# Nanobody mutations against a cupin domain-containing protein

The surface covered by the nanobody consisted of beta strands and adjoining loops on a cupin domain-containing protein from Pseudomonadota. All structures and binding effects here came from computation, not measurement.

Target sequence: MQVVKLSYPAPPDRLETLISLTKSSNLRHELGTAFLQKGTRMPDDGKSTHSRHEVSVILEGKLSTTAGGITTILEAGDIVSIPAGEPQFSLVLEDTRLIYVFFDD

Starting nanobody: QVQLQESGGGLVQPGGSLRLSCAASGFTIRDYELRWYRQAPGEEREFVAFITSGSGRTNYADSVKGRFTISRDNGKNTLYLQMNSLKPEDTAVYFCVADGFGFGPSWGQGTQVTVSS

In silico complex, binder last:
């Protein structure tokens, strides 16, 4: 059993991995947090494409996320699921804190 | 352009030490979980170690625990693997990879480590 207290990265860090499970090349799961300051673009340039499926829970704040050609405003309480390989980017509209999970299909 | 370049491999006798480097360009290593993998000829790629983003927690494969140390220098944008007490079974091509939030795995070309007398 592993217990980790919720925490957020301090700027200039944007992401903090809290739990990482890697026992083989085929079992890679990561849970972490983000603190994104208002005005941040993620990624800084272009779009990101993850090799793993993403599920994120917005705990505080507001951001605009474009994934799969669809732009959505995400706020506290929203949960987003982004398939592996889907190009995405986000614009941070208010200081935002979230939990993310990456997992292999 | 995201690039990873491994260096520091070579031939070493059993019991010896090597320090591998992985220089990153096109991204800031601080923001990513970084990993070392190795592959011996004719075998599948094997996990060696990772270091997480943020606080930099580490984990190791059982076969290297206590002998290898993963670390990073954010100022030089470089990941390291210190390998001590090397054994013939450590002979492999070693790869660094960045994996996590923002992009999929990006592999370096690898650096050969050969442990033999």
């Amino acid at each position: 059993m592993q217990v980790v207290k919720l925490s957020y990265p301090a700027p200039p860090d944007r992401l903090e991995t809290l739990i990482s499970l890697t026992k083989s090349s085929n079992l890679r799961h990561e849970l972490g947090t983000a603190f994104l300051q208002k005005g941040t673009r993620m990624p800084d340039d272009g779009k990101s494409t993850h090799s793993r499926h993403e599920v994120s829970v917005i705990l505080e704040g507001k951001l605009s996320t474009t994934a799969g050609g669809i732009t959505t405003i995400l706020e506290a309480g929203d949960i987003v699921s982004i398939p592996a390989g889907e190009p995405q980017f986000s614009l941070v509209l208010e200081d935002t804190r979230l939990i993310y999970v990456f997992f292999d299909d | 352009q995201v690039q990873l370049q491994e260096s520091g491999g070579g031939l070493v006798q059993p019991g010896g030490s090597l320090r591998l480097s992985c220089a990153a360009s096109g991204f800031t290593i601080r923001d990513y979980e970084l990993r070392w993998y190795r592959q011996a000829p004719g075998e599948e790629r094997e996990f060696v170690a990772f270091i997480t983003s943020g606080s930099g927690r580490t984990n190791y494969a059982d076969s290297v625990k206590g002998r290898f140390t993963i670390s990073r220098d954010n100022g030089k944008n470089t990941l390291y693997l210190q390998m001590n007490s090397l054994k013939p079974e450590d002979t492999a091509v070693y790869f660094c990879v960045a994996d996590g939030f923002g992009f999929g795995p990006s592999w370096g070309q690898g650096t050969q480590v050969t442990v033999s007398s």

Numbering runs sequentially along each chain, without an antibody scheme. Each mutant was made from, and compared with, the template, meaning the best design so far. Mutated residues are the binder's, and their contact partners are the target's.

## Arginine 35 to serine, glycine 102 to tyrosine

The starting template had no reliable pose, so neither Arg35 in CDR1 nor Gly102 in CDR3 had assignable contacts. The predicted outcome was a wash, and the pose remained uncertain.

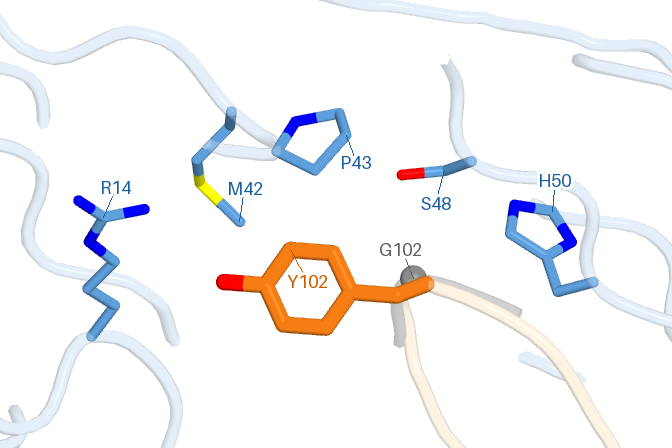
Glycine 102 to tyrosine with target Arg14, Met42 and His50, showing the old side chain gray, the new orange and target residues blue. These views use one predicted model apiece and draw its polar contacts as dashes; the text counts only contacts that most of the models share.

## Phenylalanine 103 to tyrosine

Phe103 in CDR3 also lacked known partners. Adding a hydroxyl tended to worsen predicted binding, with no dependable pose to explain why.

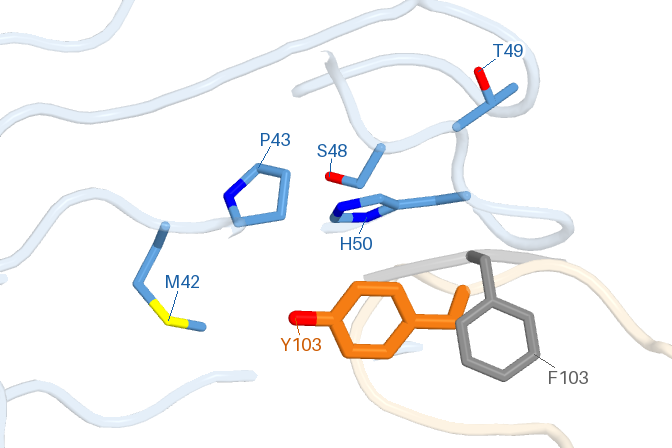
Phenylalanine 103 to tyrosine, with target Met42, Pro43 and His50.

## Glycine 104 to tyrosine

Gly104 in CDR3 had no established contacts. The mutation compromised predicted affinity. No pose emerged, though the loop may have needed glycine's flexibility.

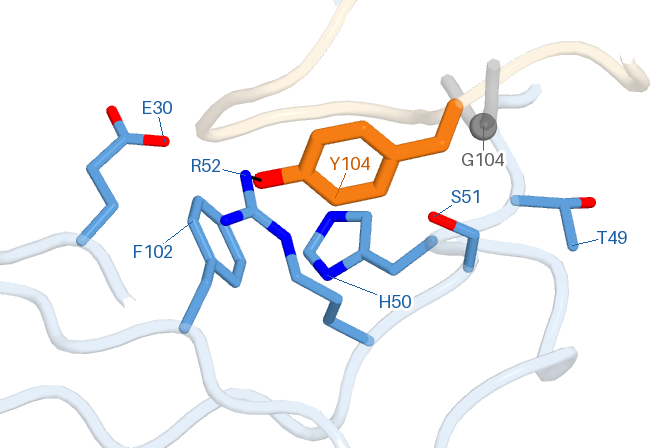
Glycine 104 to tyrosine, with target Thr49, His50 and Ser51.

## Phenylalanine 101 to lysine

The partners of Phe101 in CDR3 were unknown. This mutant was expected to bind more weakly than the template. It remained unplaced, but a charged chain may have been a poor substitute for a hydrophobic ring.

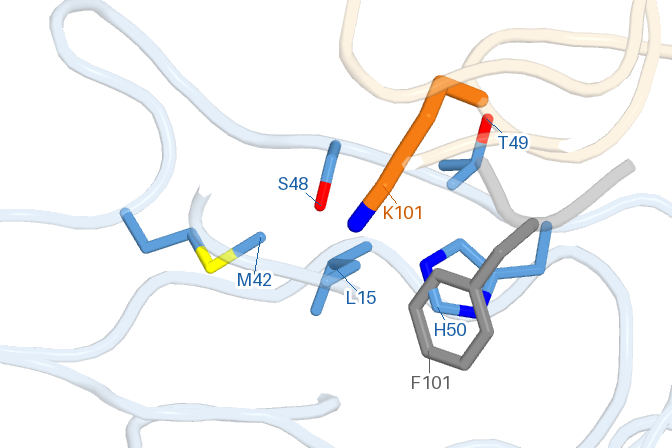
Phenylalanine 101 to lysine, with target Leu15, Met42 and His50, the old binder superimposed on the new pose.

## Arginine 30 to leucine, glycine 104 to serine

Neither Arg30 in CDR1 nor Gly104 could be placed against the target. With both replaced, predicted affinity fell. No contacts emerged to show which mutation mattered.

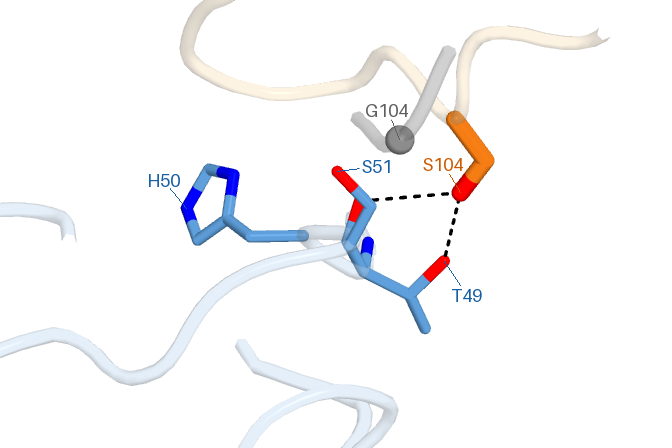
Glycine 104 to serine, with target Thr49, His50 and Ser51.

## Arginine 30 to aspartate, threonine 52 to glutamine, glycine 102 to leucine

These positions, one in each CDR, had no defined partners. The modelled interface bound worse, and the pose was too uncertain to suggest a cause.

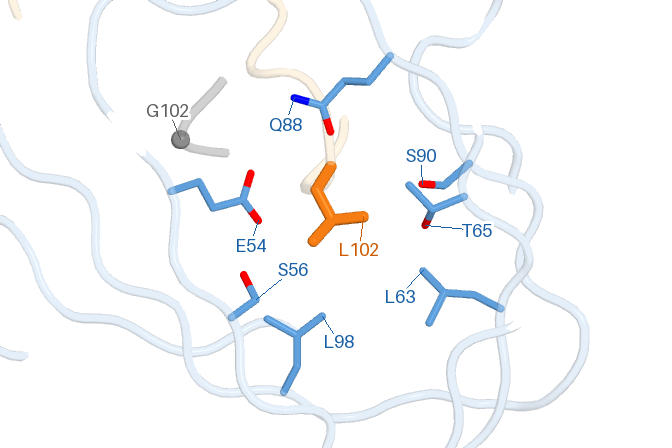
Glycine 102 to leucine, with target Glu54, Leu63 and Leu98, the old binder superimposed on the new pose.

## Proline 105 to glutamate

Pro105, late in CDR3, had no known contacts. The predicted outcome was a large gain, and this mutant became the template.

A credible pose appeared, with Glu105 hydrogen bonded backbone to backbone with target Thr49, and also to the backbone and side chain of Ser51. Unlike proline, glutamate has a backbone NH and a polar side chain, which probably let it pair with this loop.

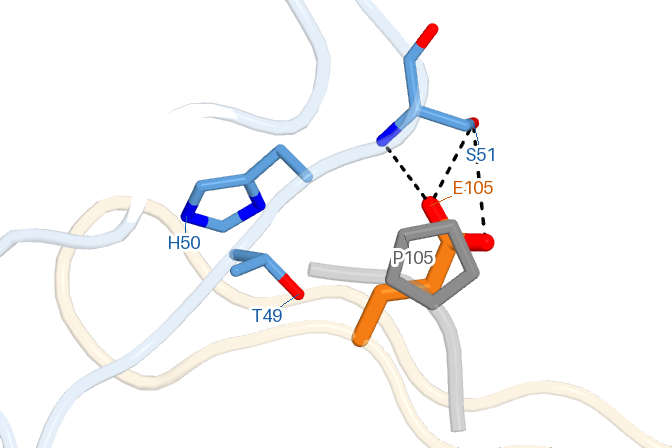
Proline 105 to glutamate, with target Thr49, His50 and Ser51, the old binder superimposed on the new pose.

## Aspartate 99 to glutamate, phenylalanine 101 to tryptophan

Asp99 in CDR3 had a hydrogen bond to target His50 and a salt bridge to Arg52. Phe101 lay against Leu15, Met42, Glu54, Leu98, Tyr100 and Phe102. The pair tended to leave predicted binding alone, and the template stayed.

Trp101 added Leu36 and hydrogen bonds to Glu54 and Ser56. Glu99 kept both partners but approached the like-charged target Glu30, while binder Gly102 lost a backbone bond to His50. These changes may have cancelled out.

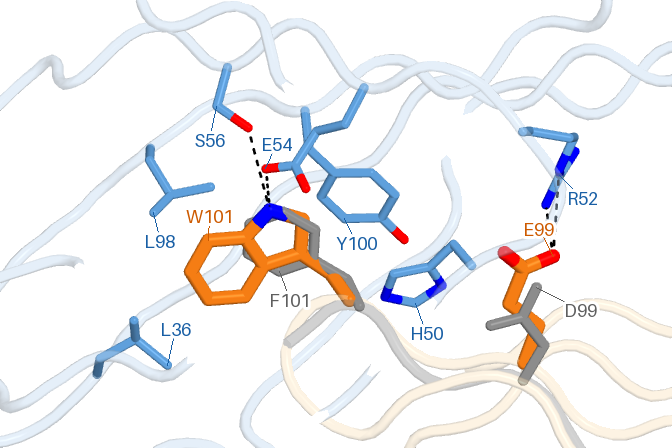
Phenylalanine 101 to tryptophan and aspartate 99 to glutamate, with target His50, Arg52, Glu54 and Ser56.

## Aspartate 99 to glutamate

Asp99, bonded to target His50 and Arg52, was now mutated alone. This spared predicted affinity and was not adopted. Glu99 kept both bonds and leaned on His50, suggesting that either acid could serve.

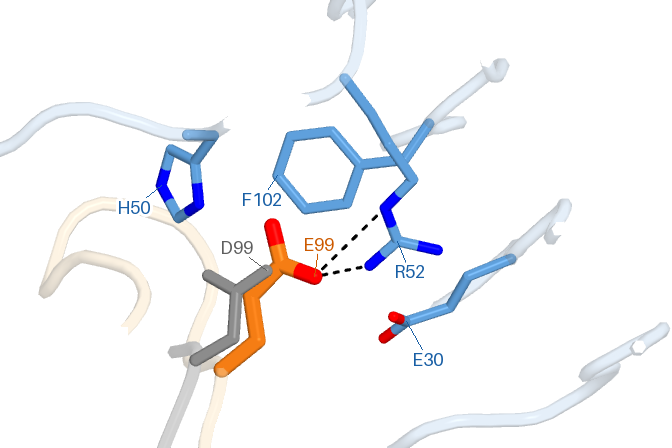
Aspartate 99 to glutamate, with target Glu30, His50 and Arg52.

## Arginine 30 to proline, glycine 102 to serine

Arg30 touched target Pro12 and formed a salt bridge with Asp13, while the Gly102 backbone bonded to Ser48 and His50. The mutant was expected to bind far more weakly. It had no reliable pose; either losing the salt bridge or stiffening a loop could have been responsible.

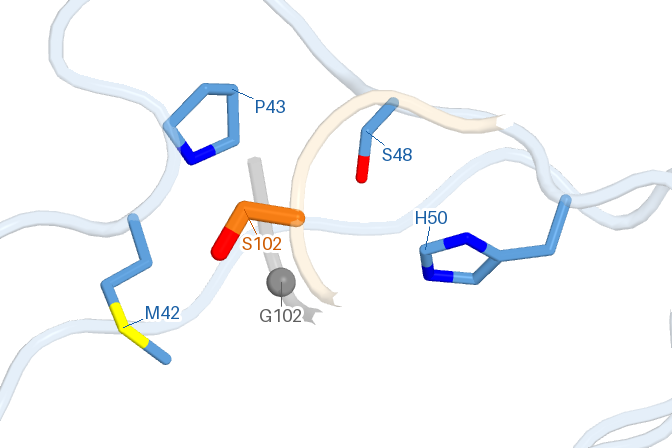
Glycine 102 to serine, with target Met42, Ser48 and His50.

## Phenylalanine 50 to glutamate, serine 53 to alanine, phenylalanine 103 to tryptophan

In CDR2, Phe50 rested on target Ser20 and Arg28, and Ser53 grazed Leu15 and Glu16. Phe103 lay against Arg14, Leu15, Met42 and Pro43. Predicted affinity rose, and all three mutations entered the template.

Glu50 hydrogen bonded to Ser20 and Thr22, whose hydroxyls plausibly suited a carboxylate. Ala53 paired its backbone with Thr17. Trp103 added Thr40 and a hydrogen bond to Asp44. Binder framework residues Tyr37 and Phe47 also reached Ser25 and Ser24, although binder Glu33 lost a salt bridge to Arg28. No single mutation could be credited.

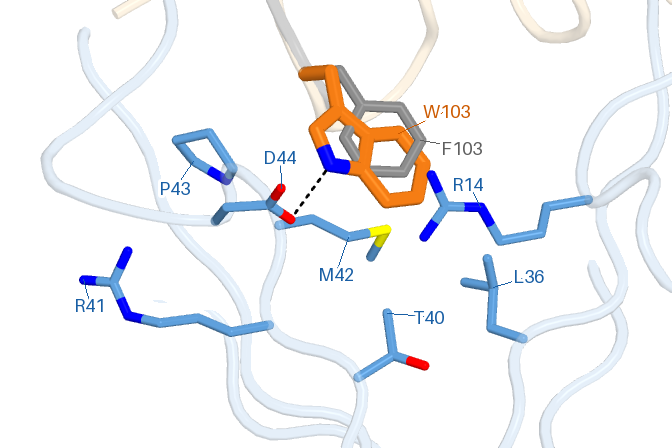
Phenylalanine 103 to tryptophan, with target Arg14, Thr40, Met42 and Asp44.

## Aspartate 99 to glutamate, tryptophan 103 to tyrosine

Asp99 held target His50 and Arg52, while Trp103 covered Arg14, Leu15, Thr40, Met42 and Pro43 and bonded to Asp44. The modelled interface bound worse.

Glu99 kept its partners. Tyr103 hydrogen bonded to Arg14 but packed only against Leu15 and Met42, and binder Asp31 lost a salt bridge to Arg14. The smaller ring may have been costly in this setting.

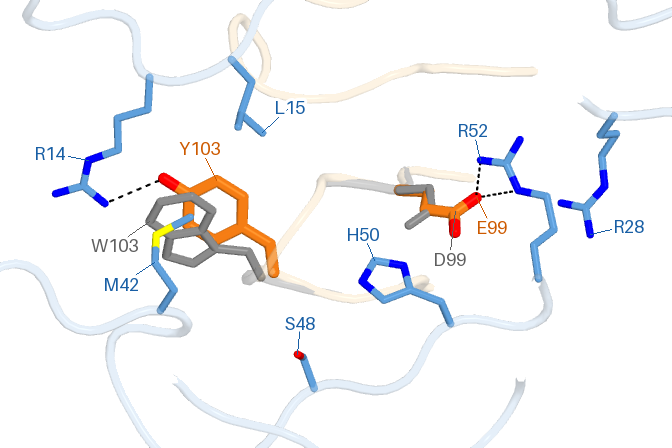
Tryptophan 103 to tyrosine and aspartate 99 to glutamate, with target Arg14, Met42, His50 and Arg52.

## Serine 55 to isoleucine, arginine 57 to tyrosine, asparagine 59 to isoleucine

In CDR2, Ser55 hydrogen bonded to target Glu16, Arg57 bonded to the backbone of Thr17 and Leu18, and Asn59 brushed Thr22. The predicted outcome was a loss. The isoleucines only skimmed the surface and Tyr57 found no steady partner, so hydrogen bonds had apparently been given up for little packing.

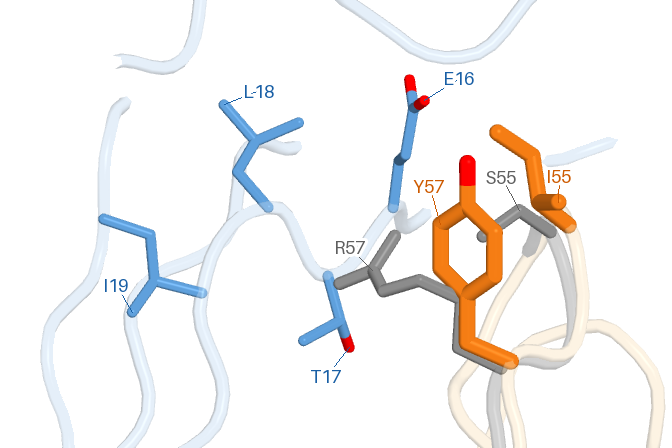
Arginine 57 to tyrosine and serine 55 to isoleucine, with target Glu16, Thr17 and Leu18.

## Glycine 104 to arginine

Gly104 lightly touched target Ser48, Thr49 and His50. Arginine tended to worsen predicted binding greatly, leaving no trustworthy pose. As with tyrosine and serine here, a side chain may have crowded the target loop or restricted CDR3.

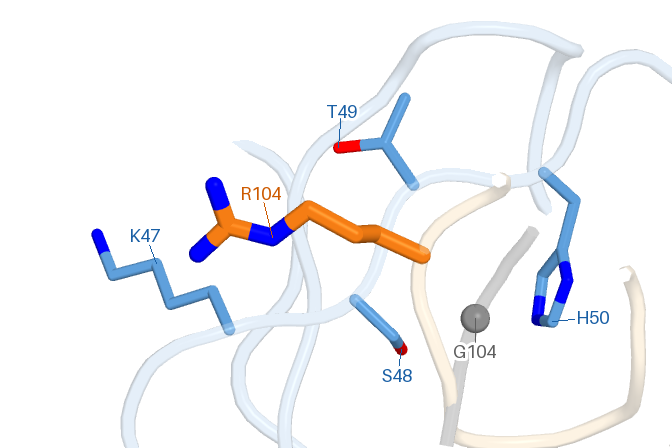
Glycine 104 to arginine, with target Ser48, Thr49 and His50.

## Phenylalanine 101 to tryptophan, tryptophan 103 to tyrosine

Phe101 sat against target Leu15, Glu54, Leu98, Tyr100 and Phe102. Trp103 spanned Arg14, Leu15, Thr40, Met42, Pro43 and Asp44. The pair boosted predicted affinity and was carried into the template.

Trp101 added Leu36 and Met42 and hydrogen bonded to Glu54 and Ser56, its indole apparently suiting a hydrophobic pocket with polar partners. Tyr103 bonded to Arg14 and packed against Leu15 and Met42. Neither mutation had helped when paired with Glu99, so the rings may have complemented each other, both touching Leu15 and Met42.

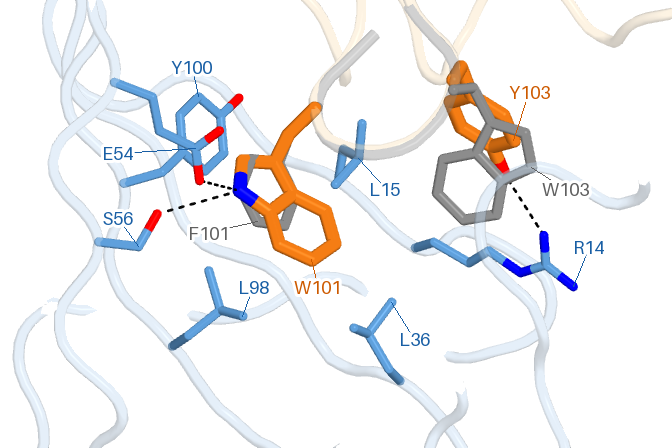
Phenylalanine 101 to tryptophan and tryptophan 103 to tyrosine, with target Arg14, Leu15, Glu54 and Ser56.

## Arginine 57 to isoleucine, aspartate 99 to glutamate

Arg57 bonded to the backbone of target Leu18, and Asp99 to His50 and Arg52. Binding was expected to be on par with the template, which was retained. Ile57 merely brushed the strand from Thr17 to Ser20, and Glu99 kept its partners. A new bond from binder Ser55 to Thr17 may have helped compensate.

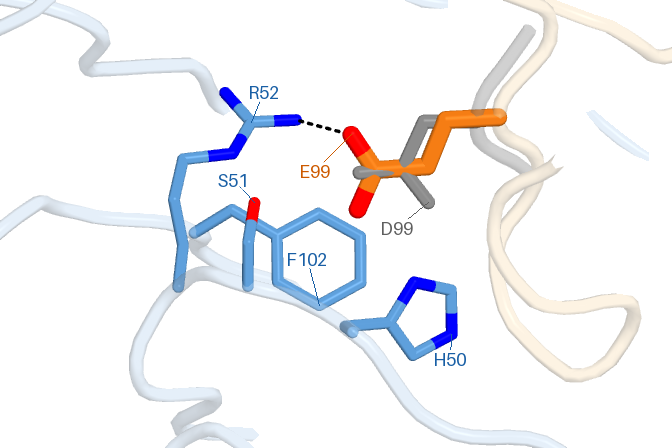
Aspartate 99 to glutamate, with target His50, Ser51 and Arg52.

## Aspartate 99 to glutamate, tryptophan 101 to leucine

Asp99 engaged target His50 and Arg52, while Trp101 occupied the pocket and bonded to Glu54 and Ser56. Predicted affinity fell sharply.

Leu101 still touched Leu15, Glu54, Tyr100 and Phe102, but lost Leu36, Met42, Leu98 and the hydrogen bonds. Because Glu99 kept its partners and had been neutral alone, an underfilled pocket was the likelier cause.

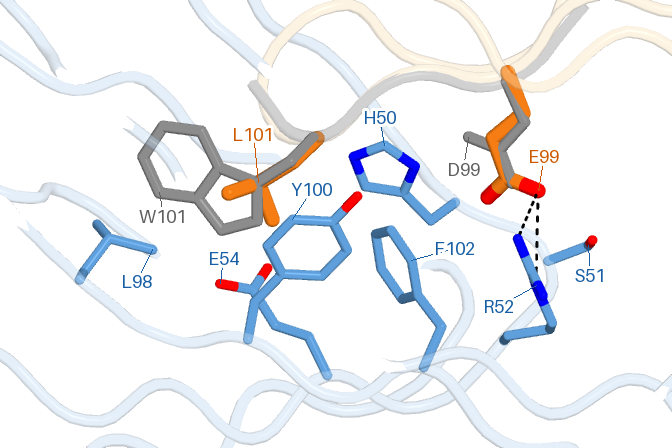
Tryptophan 101 to leucine and aspartate 99 to glutamate, with target His50, Arg52, Leu98 and Tyr100.

## Threonine 52 to serine, serine 55 to glycine, glycine 100 to isoleucine

Thr52 rested on target Thr17, Ser55 grazed Glu16 and Thr17, and Gly100 in CDR3 brushed Leu15 and His50. The modelled interface bound far worse and lost its defined pose. Looser CDR2 contacts or bulk beside binder Trp101 were possible causes.

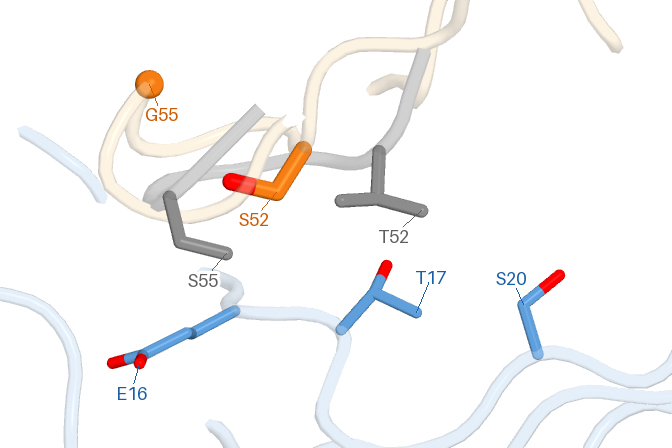
Threonine 52 to serine and serine 55 to glycine, with target Glu16, Thr17 and Ser20.

## The final design and the target's preferences

The best design combined phenylalanine 50 to glutamate, serine 53 to alanine, phenylalanine 101 to tryptophan, phenylalanine 103 to tyrosine and proline 105 to glutamate. It was predicted to bind far better than the start, with moderate confidence in its interface.

Final nanobody: QVQLQESGGGLVQPGGSLRLSCAASGFTIRDYELRWYRQAPGEEREFVAEITAGSGRTNYADSVKGRFTISRDNGKNTLYLQMNSLKPEDTAVYFCVADGWGYGESWGQGTQVTVSS

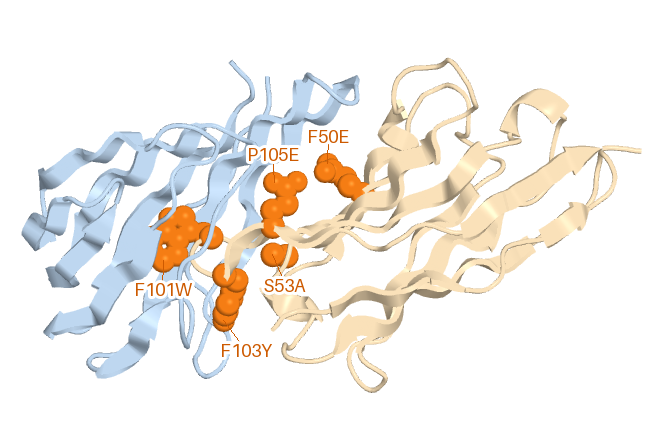
The final complex, with target pale blue, binder pale orange and side chains that differ from the start as orange spheres.

The predictions favored an interface centered on CDR3. Binder Glu105 paired with target Thr49 and Ser51, and either acid at binder position 99 held His50 and Arg52. The pocket around target Leu98, Tyr100 and Phe102 preferred a large aromatic at binder position 101, best as tryptophan accompanied by tyrosine at 103. In CDR2, the favored combination put Glu50 against target Ser20 and Thr22, and the Ala53 backbone along Thr17.

The predictions argued against proline at binder position 105, lysine or leucine at 101, and replacing Gly104. Less certainly, since these mutations came in groups, they favored keeping binder Arg30, Gly100 and Gly102, and avoiding several hydrophobic replacements at once on the polar edge of CDR2.